Q: The target is a histidine kinase from Thermoproteus: MKAGAIAKRPAIVVESGTTIEEAARIMAERRIGFLPVVSAGKLIGVISERDIVRAVASGVPPTAPVDEVMSREVVTVNFNDDVEAVWSLMREMDIRHIVVMRGDEIYGVISIRDFLAERIALGRLAQSPS

The starting binder is a nanobody: EVQLVESGGGVVQPGGSLRLSCVASRIIVEYNAMAWYRQTPGNQRDWLATILIDGTTKYADSVKGRFTVSRDNAKNTVYLQMNSLRPEDTALYYCRDSSDGYWGQGTLVTVSS

Co-folded model of the target and the binder:
Amino acid sequence: MKAGAIAKRPAIVVESGTTIEEAARIMAERRIGFLPVVSAGKLIGVISERDIVRAVASGVPPTAPVDEVMSREVVTVNFNDDVEAVWSLMREMDIRHIVVMRGDEIYGVISIRDFLAERIALGRLAQSPS
Amino acid sequence: EVQLVESGGGVVQPGGSLRLSCVASRIIVEYNAMAWYRQTPGNQRDWLATILIDGTTKYADSVKGRFTVSRDNAKNTVYLQMNSLRPEDTALYYCRDSSDGYWGQGTLVTVSS
């Protein structure tokens, strides 16, 4: 099974300079916890609910741009990558969301919850990694 | 190694002005989001201003209208123009490469009579 088969599409992204408040509003309205951040069409970071929580705890104002609090080390996979390799990478890097690319385009996003839901639906619960 | 060197701090009276400079090496300020922060003893660093890659500027409410962030790409330098300074602006001021997460060592600003 390929990463593209389980990725949530389309990827909802935000631009560099988007405020933390606006990113949080998008997450709440779209019921998602993870946004790729782009500048001139290039993926430059990712922002999660956890990043927003840390920003609030650190006194970062809601008007600050996501660029100040986003994760800059972006881990991506290709839409043709095998899901077992994606799972191993997410576990090894201790990441809960991963960006799926098709060439230079952001194809979609996989969350650890979407990945586990797919494994349960295929009756693979007894083979859960860990 | 990336270095960010702040300068221009000093002692100034309330209502005065200062211009802080941040000279960068081994990064190009034109291609990075660059920011200014400040810190008082016992507190976390406070975000003040960011100049984004496209040149768009963003400000914290506490400094909007008084502080201006800018850059000179030919000199690989970021500036913070601080006007109408108040005693509460007394802090250690840091330059940050927000794209890569590097910090300068800071320059001290004291606003007192």

A: All structures and outcomes here are computed rather than measured, so real binding may differ.

Q: Does the nanobody with Thr50→Tyr + Leu52→Tyr + Lys58→Phe still hold onto the target as well as before?

A: No, it is predicted to hold on far less well, so the starting design remains the incumbent. In its CDR2, Thr50 hydrogen-bonds to target Glu68, Leu52 rests on target Gly17 and Asp67, and Lys58 on target Gly17 and Pro65. The variant cannot be placed reliably, perhaps because the aromatic rings crowd this patch.

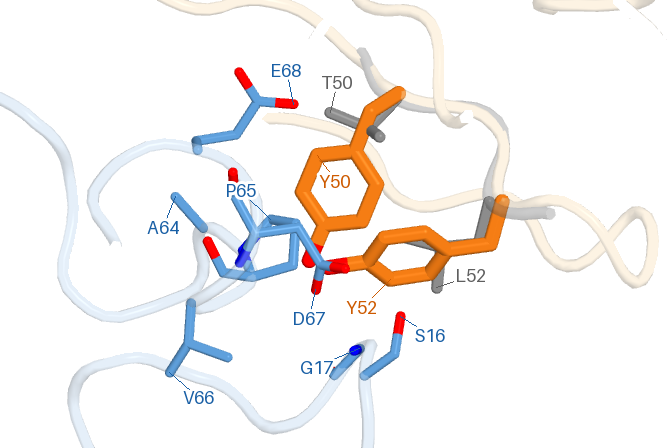
Leu52→Tyr + Thr50→Tyr on the incumbent's pose, with old side chains gray, new ones orange and target residues, including Asp67 and Glu68, blue. The close-ups each come from a single predicted structure, whose polar contacts are dashed; the text goes by what most predictions agree on, which may be fewer bonds.

Q: Up, down, or flat: binding after Ile28→Asn + Asn32→Arg + Leu52→Arg?

A: Down, in the prediction. Binder positions 28 and 32, in CDR1, make no lasting contact before or after. Arg52 forms a salt bridge with target Asp67, but loses leucine's packing, and the binder shifts. The new charge pair apparently does not offset the other changes.

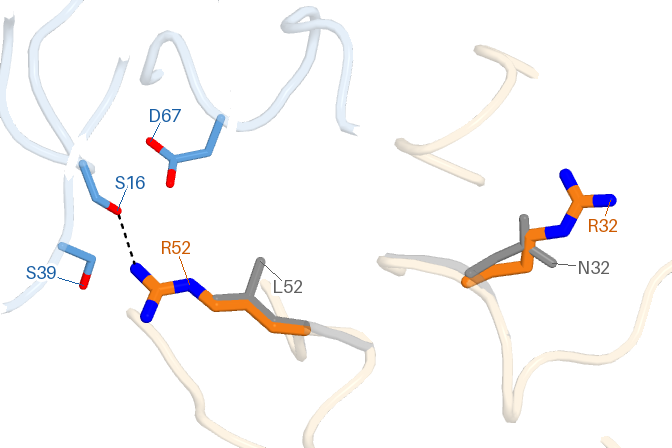
Leu52→Arg + Asn32→Arg in the new pose, with target Ser16, Ser39 and Asp67.

Q: Which direction does affinity move with Ser99→Ile + Gly101→Glu?

A: Predicted affinity moves sharply downward. In the incumbent's CDR3, Ser99 makes a backbone hydrogen bond to target Arg72, while Gly101 has no regular partner. The variant finds no dependable pose, and the contacts do not show which swap is responsible.

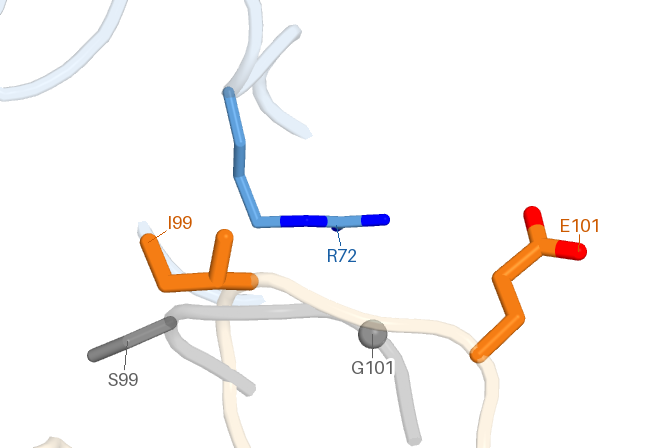
Ser99→Ile + Gly101→Glu on the incumbent's pose, with target Arg72.

Q: Does Thr50→Ile + Lys58→Arg hold on as well as the incumbent?

A: No, its modelled hold is much weaker, and its placement is uncertain. Arginine keeps the charge at binder position 58, but isoleucine lacks the hydroxyl that Thr50 offers target Glu68. Losing that hydrogen bond is a plausible cause.

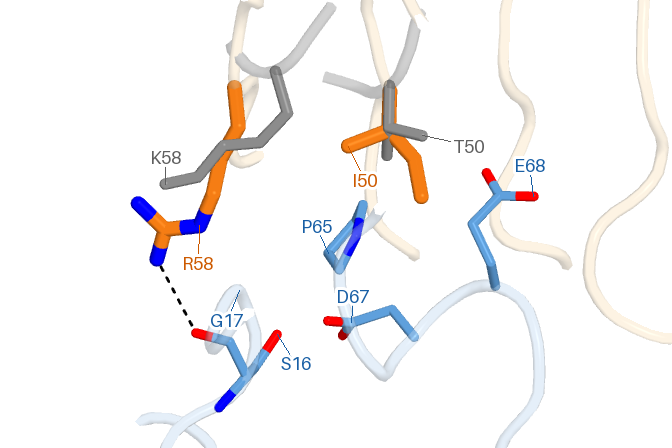
Thr50→Ile + Lys58→Arg, with target Gly17, Pro65, Asp67 and Glu68.

Q: Is binding up, down, or flat after Ile53→Ser + Lys58→Met?

A: Up, by prediction, and both swaps enter the incumbent. Binder position 53 has no stable contact either way. Where Lys58 lies against target Gly17 and Pro65, Met58 lies against Pro65 and Asp67, and its flexible, nonpolar chain may suit the proline ring. The binder also shifts, bringing its Tyr37 onto target Pro61 and its Trp103 into a hydrogen bond with the backbone of target Ser58. Neither swap can take sole credit.

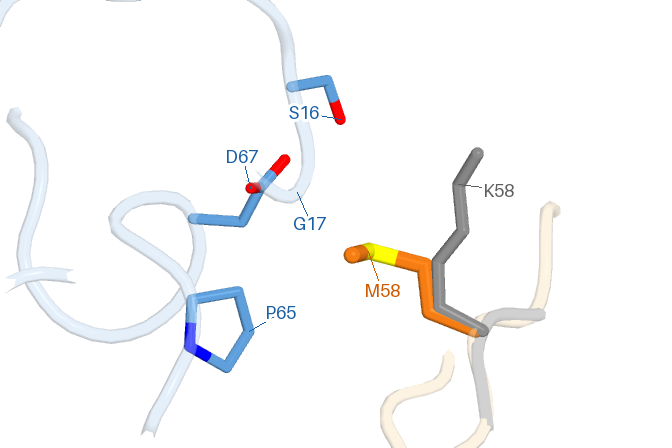
Lys58→Met in the new pose, with target Gly17, Pro65 and Asp67.

Q: Which way does affinity go with Met58→Ser + Arg96→Leu + Ser98→His?

A: Steeply downward, as computed, with no trustworthy pose. The incumbent's Arg96 forms a salt bridge with target Glu68 and hydrogen-bonds to its backbone, while binder Ser98 also bonds to that glutamate. Leucine cannot replace arginine's polar contacts, and serine probably gives up much of Met58's packing.

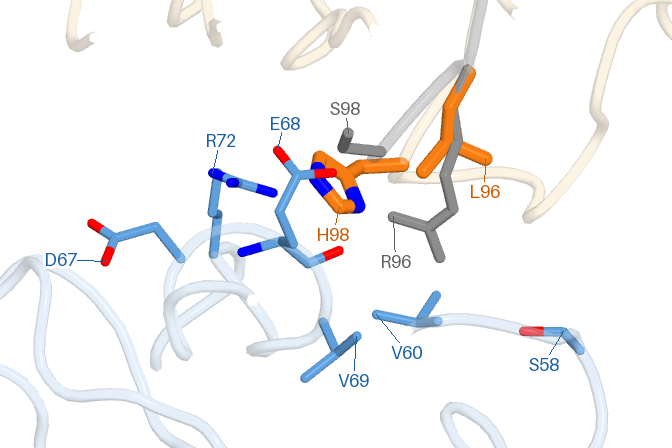
Ser98→His + Arg96→Leu on the incumbent's pose, with target Val60, Glu68 and Arg72.

Q: Does the binder keep its hold with Asn32→Arg + Ala33→Tyr + Ser99→Asp?

A: Yes, and it is expected to hold even better, so all three swaps carry forward. Binder Ala33 only grazes target Arg72, whereas Tyr33 spreads over target Asp67, Met70 and Arg72. Binder Ser99 has no lasting contact at this stage, but Asp99 forms a salt bridge with Arg72, which binder Arg32 just brushes. A broad ring and a complementary charge seem to suit this patch, though their effects are not separated.

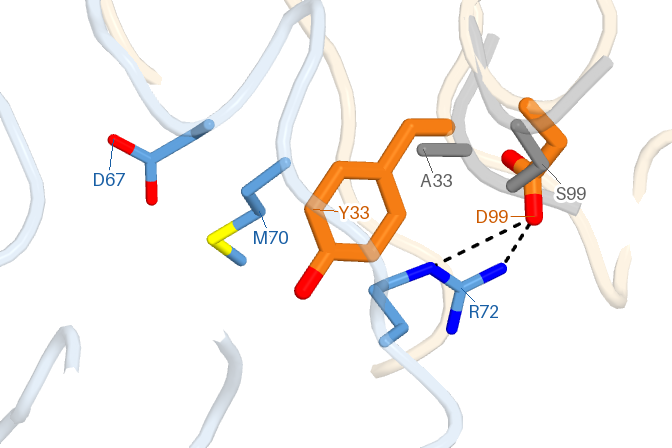
Ala33→Tyr + Ser99→Asp, with target Asp67, Met70 and Arg72.

Q: Up, down, or flat after Ala35→Asn + Asp99→Tyr?

A: Predicted binding is far down, and the pose is unresolved. Tyrosine removes the charge that pairs with target Arg72. Binder Ala35 sits at the edge of target Glu68, where asparagine may be too large.

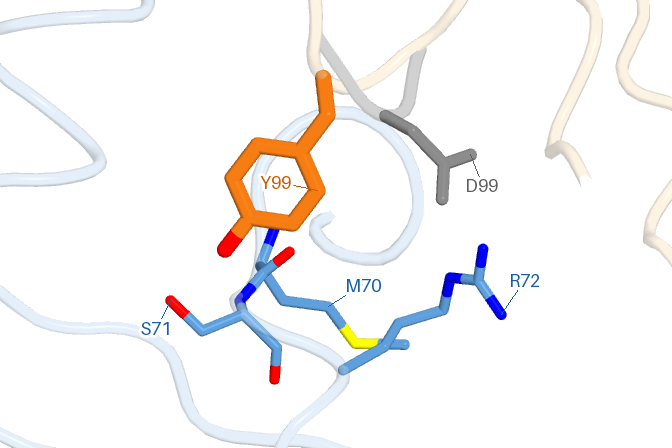
Asp99→Tyr on the incumbent's pose, with target Met70, Ser71 and Arg72.

Q: Where does affinity move with Ala35→Leu + Asp99→Trp?

A: Far downward in the prediction, again without a settled pose. This round also enlarges binder position 35 and removes the acid facing target Arg72, suggesting that hydrophobic bulk is a poor substitute at one or both sites.

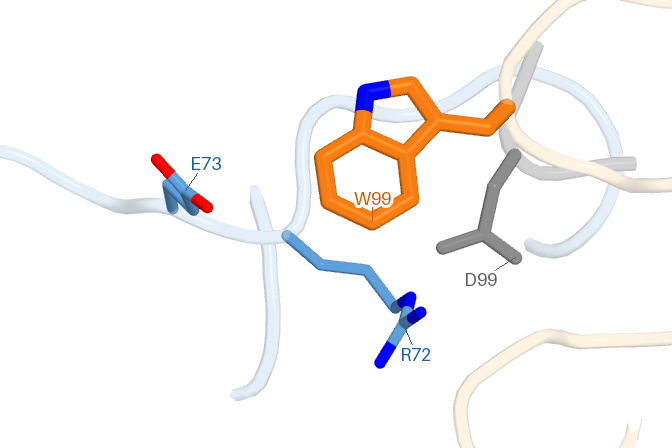
Asp99→Trp on the incumbent's pose, with target Arg72 and Glu73.

Q: Does Tyr33→Asp + Thr57→Ile hold on as well as before?

A: No, it is predicted to hold far less well and has no clear placement. Binder Thr57 has no regular partner, so suspicion falls on position 33. Aspartate there removes the ring covering target Met70 and may repel target Asp67.

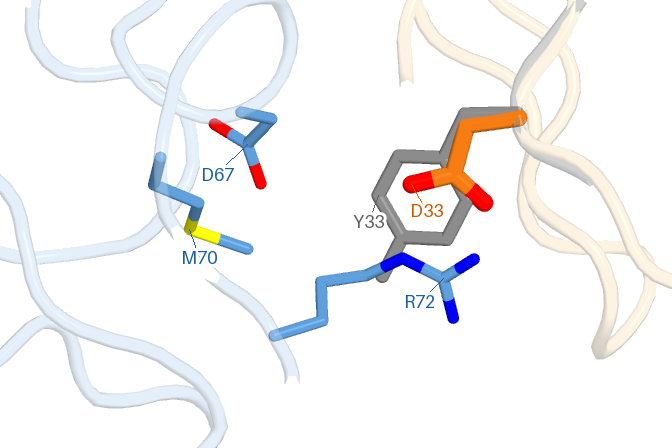
Tyr33→Asp on the incumbent's pose, with target Asp67, Met70 and Arg72.

Q: Up, down, or flat: binding after Tyr31→Met + Ser53→Asp?

A: Down by a lot, as modelled, with no reliable pose. Binder Tyr31 makes a backbone hydrogen bond to target Arg72, which binder Ser53 lightly touches. Methionine could keep a backbone bond, and aspartate might attract arginine, so the contacts leave this result unexplained.

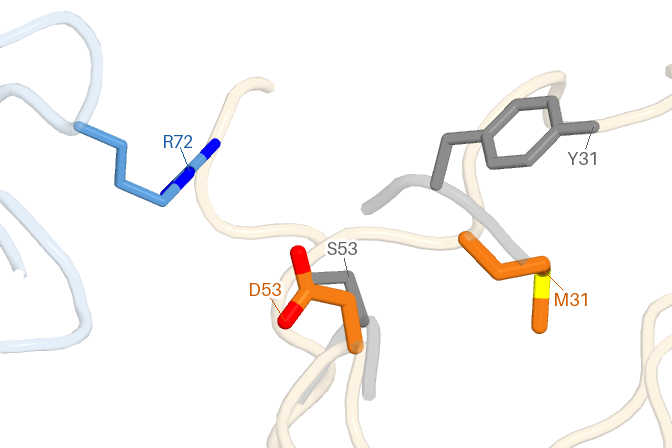
Tyr31→Met + Ser53→Asp, with target Arg72.

Q: Which direction does affinity take with Ala35→Asn + Met58→Lys + Ser98→Arg?

A: Expected affinity falls steeply, and the binder's position becomes uncertain. Its small Ala35 and Ser98 both adjoin target Glu68, so larger residues may crowd that site despite arginine's favorable charge. Lysine also undoes the earlier methionine swap beside target Pro65.

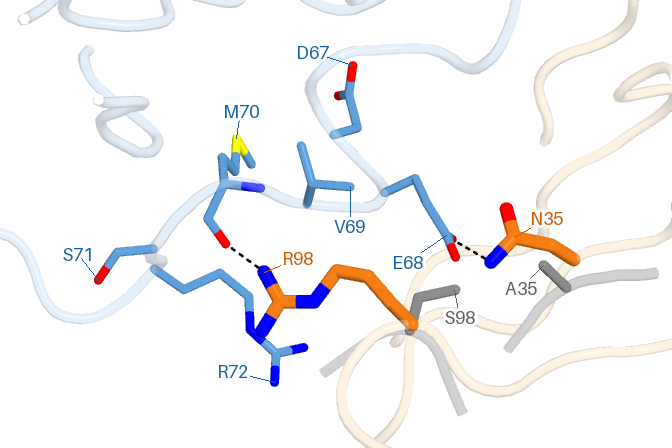
Ser98→Arg + Ala35→Asn, with target Asp67 through Arg72.

Q: Is the hold as good with Thr50→Lys + Arg96→His + Asp99→Gln?

A: No, the computed hold is far weaker, with no convincing pose. Binder Thr50 and Arg96 both engage target Glu68; lysine may be too long, and histidine is shorter than arginine and mostly neutral. Glutamine also forfeits the salt bridge to target Arg72.

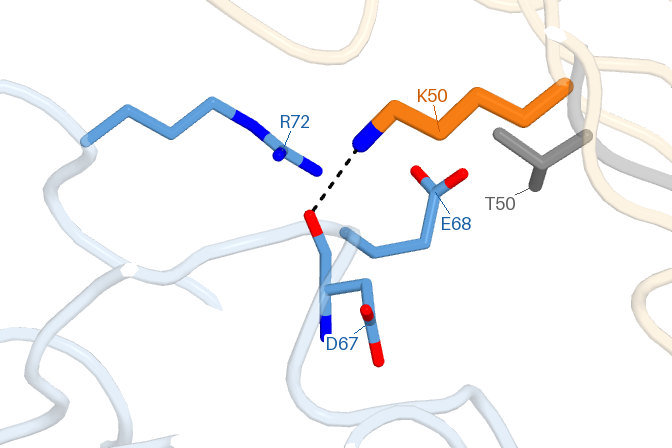
Thr50→Lys, with target Asp67, Glu68 and Arg72.

Q: Is binding up, down, or flat with Tyr31→Asp + Met58→Lys + Asp99→Asn?

A: Down, the prediction says. Binder Asp31 loses the backbone bond to target Arg72, and Lys58 merely skims target Ser16 instead of covering Pro65 and Asp67. Asn99 only brushes Arg72, though binder Ser98 gains a backbone bond to it. Since asparagine resembles aspartate in size, charge probably sustains the contact at position 99.

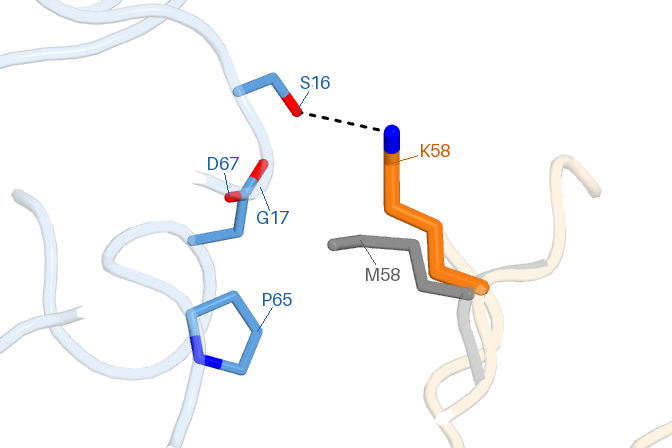
Met58→Lys, with target Ser16, Gly17, Pro65 and Asp67.

Q: Which way does affinity move with Tyr33→Phe + Thr50→Ile + Arg96→Tyr?

A: Sharply downward, as predicted, leaving no dependable placement. Phenylalanine keeps the ring at binder position 33, so the likelier cause is losing the hydroxyl and positive charge with which Thr50 and Arg96 meet target Glu68.

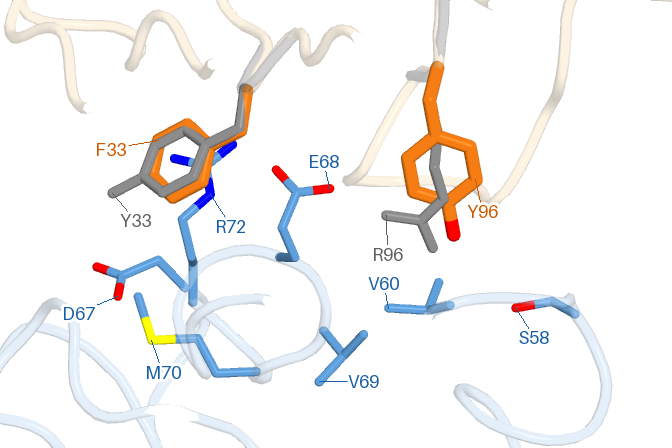
Tyr33→Phe + Arg96→Tyr on the incumbent's pose, with target Glu68, Met70 and Arg72.

Q: Does Tyr31→Ile + Ser53→Ala still hold on as well?

A: No, it is expected to hold much less well. Both positions lose touch with target Arg72. Elsewhere, binder Tyr33 stops packing against target Asp67, as do binder Tyr37 and Trp47 against target Glu68. The replaced residues may help seat the loops, an effect reaching beyond their own contacts.

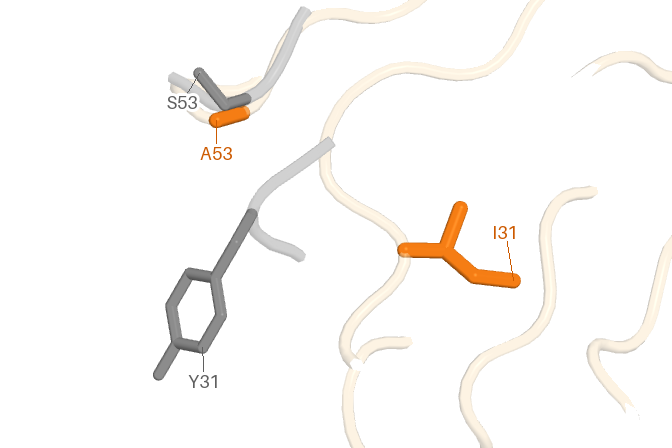
Tyr31→Ile + Ser53→Ala in the new pose, with no target residue drawn.

Q: Up, down, or flat after Tyr31→Leu + Tyr33→Leu + Ser53→Arg?

A: Modelled binding is far down. Binder Leu31 loses the backbone bond to target Arg72, and Leu33 reaches Arg72 but no longer target Asp67 or Met70. Binder Arg53 puts a positive charge near Arg72, probably repelling it, and the salt bridge from binder Asp99 disappears.

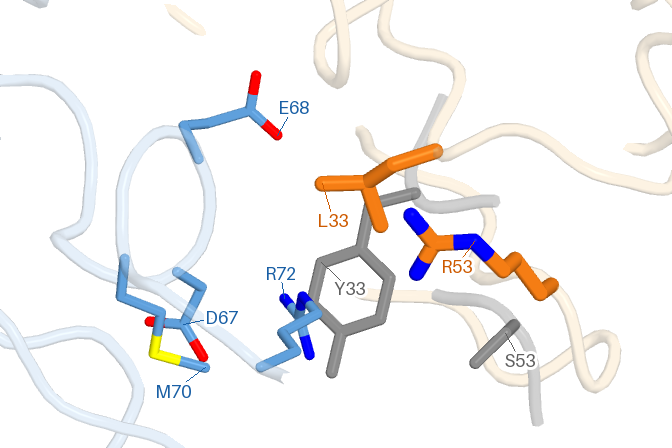
Tyr33→Leu + Ser53→Arg, with target Asp67, Glu68, Met70 and Arg72.

Q: Where does affinity go with Thr50→His + Met58→Val?

A: Predicted affinity drops a long way, and no pose is secure. Histidine may not fit where Thr50 bonds to target Glu68, while short, branched valine may not span target Pro65 and Asp67 as methionine does.

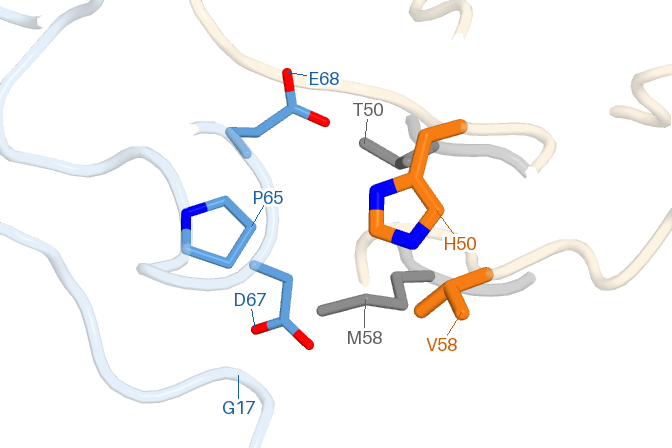
Thr50→His + Met58→Val, with target Gly17, Pro65, Asp67 and Glu68.

Q: Which design comes out best overall?

A: The one carrying Asn32→Arg + Ala33→Tyr + Ile53→Ser + Lys58→Met + Ser99→Asp. It is predicted to bind far better than the start, with moderate confidence in its interface. Its sequence is: EVQLVESGGGVVQPGGSLRLSCVASRIIVEYRYMAWYRQTPGNQRDWLATILSDGTTMYADSVKGRFTVSRDNAKNTVYLQMNSLRPEDTALYYCRDSDDGYWGQGTLVTVSS

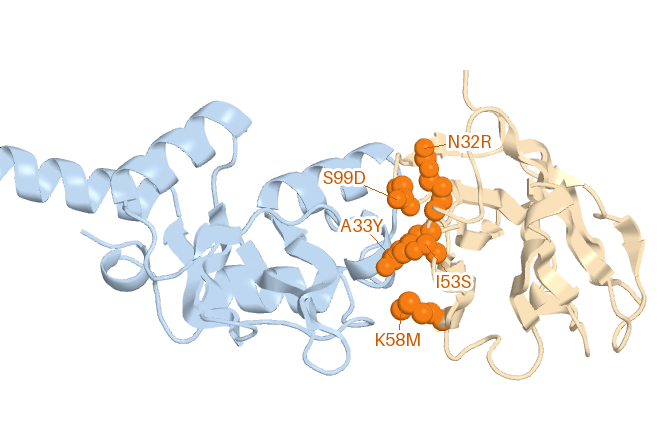
The final complex, with the target pale blue, the binder pale orange and side chains that differ from the start as orange spheres.

Q: What does this target want from a binder?

A: The predictions favor surrounding target Glu68 with hydroxyls from binder Tyr37, Thr50 and Ser98 and a positive charge from Arg96. At target Arg72, they favor an acid at binder position 99, a backbone bond from Tyr31, and a ring at 33 that also covers target Asp67 and Met70. Binder Trp47 and Met58 supply nonpolar packing around target Pro65, while binder Trp103 bonds to the backbone of target Ser58.

They disfavor bulk at binder positions 35, 50 and 98, losing the charge at 96 or 99, and replacing Tyr31 or Ser53. Because every round combines swaps, each of these preferences remains an inference.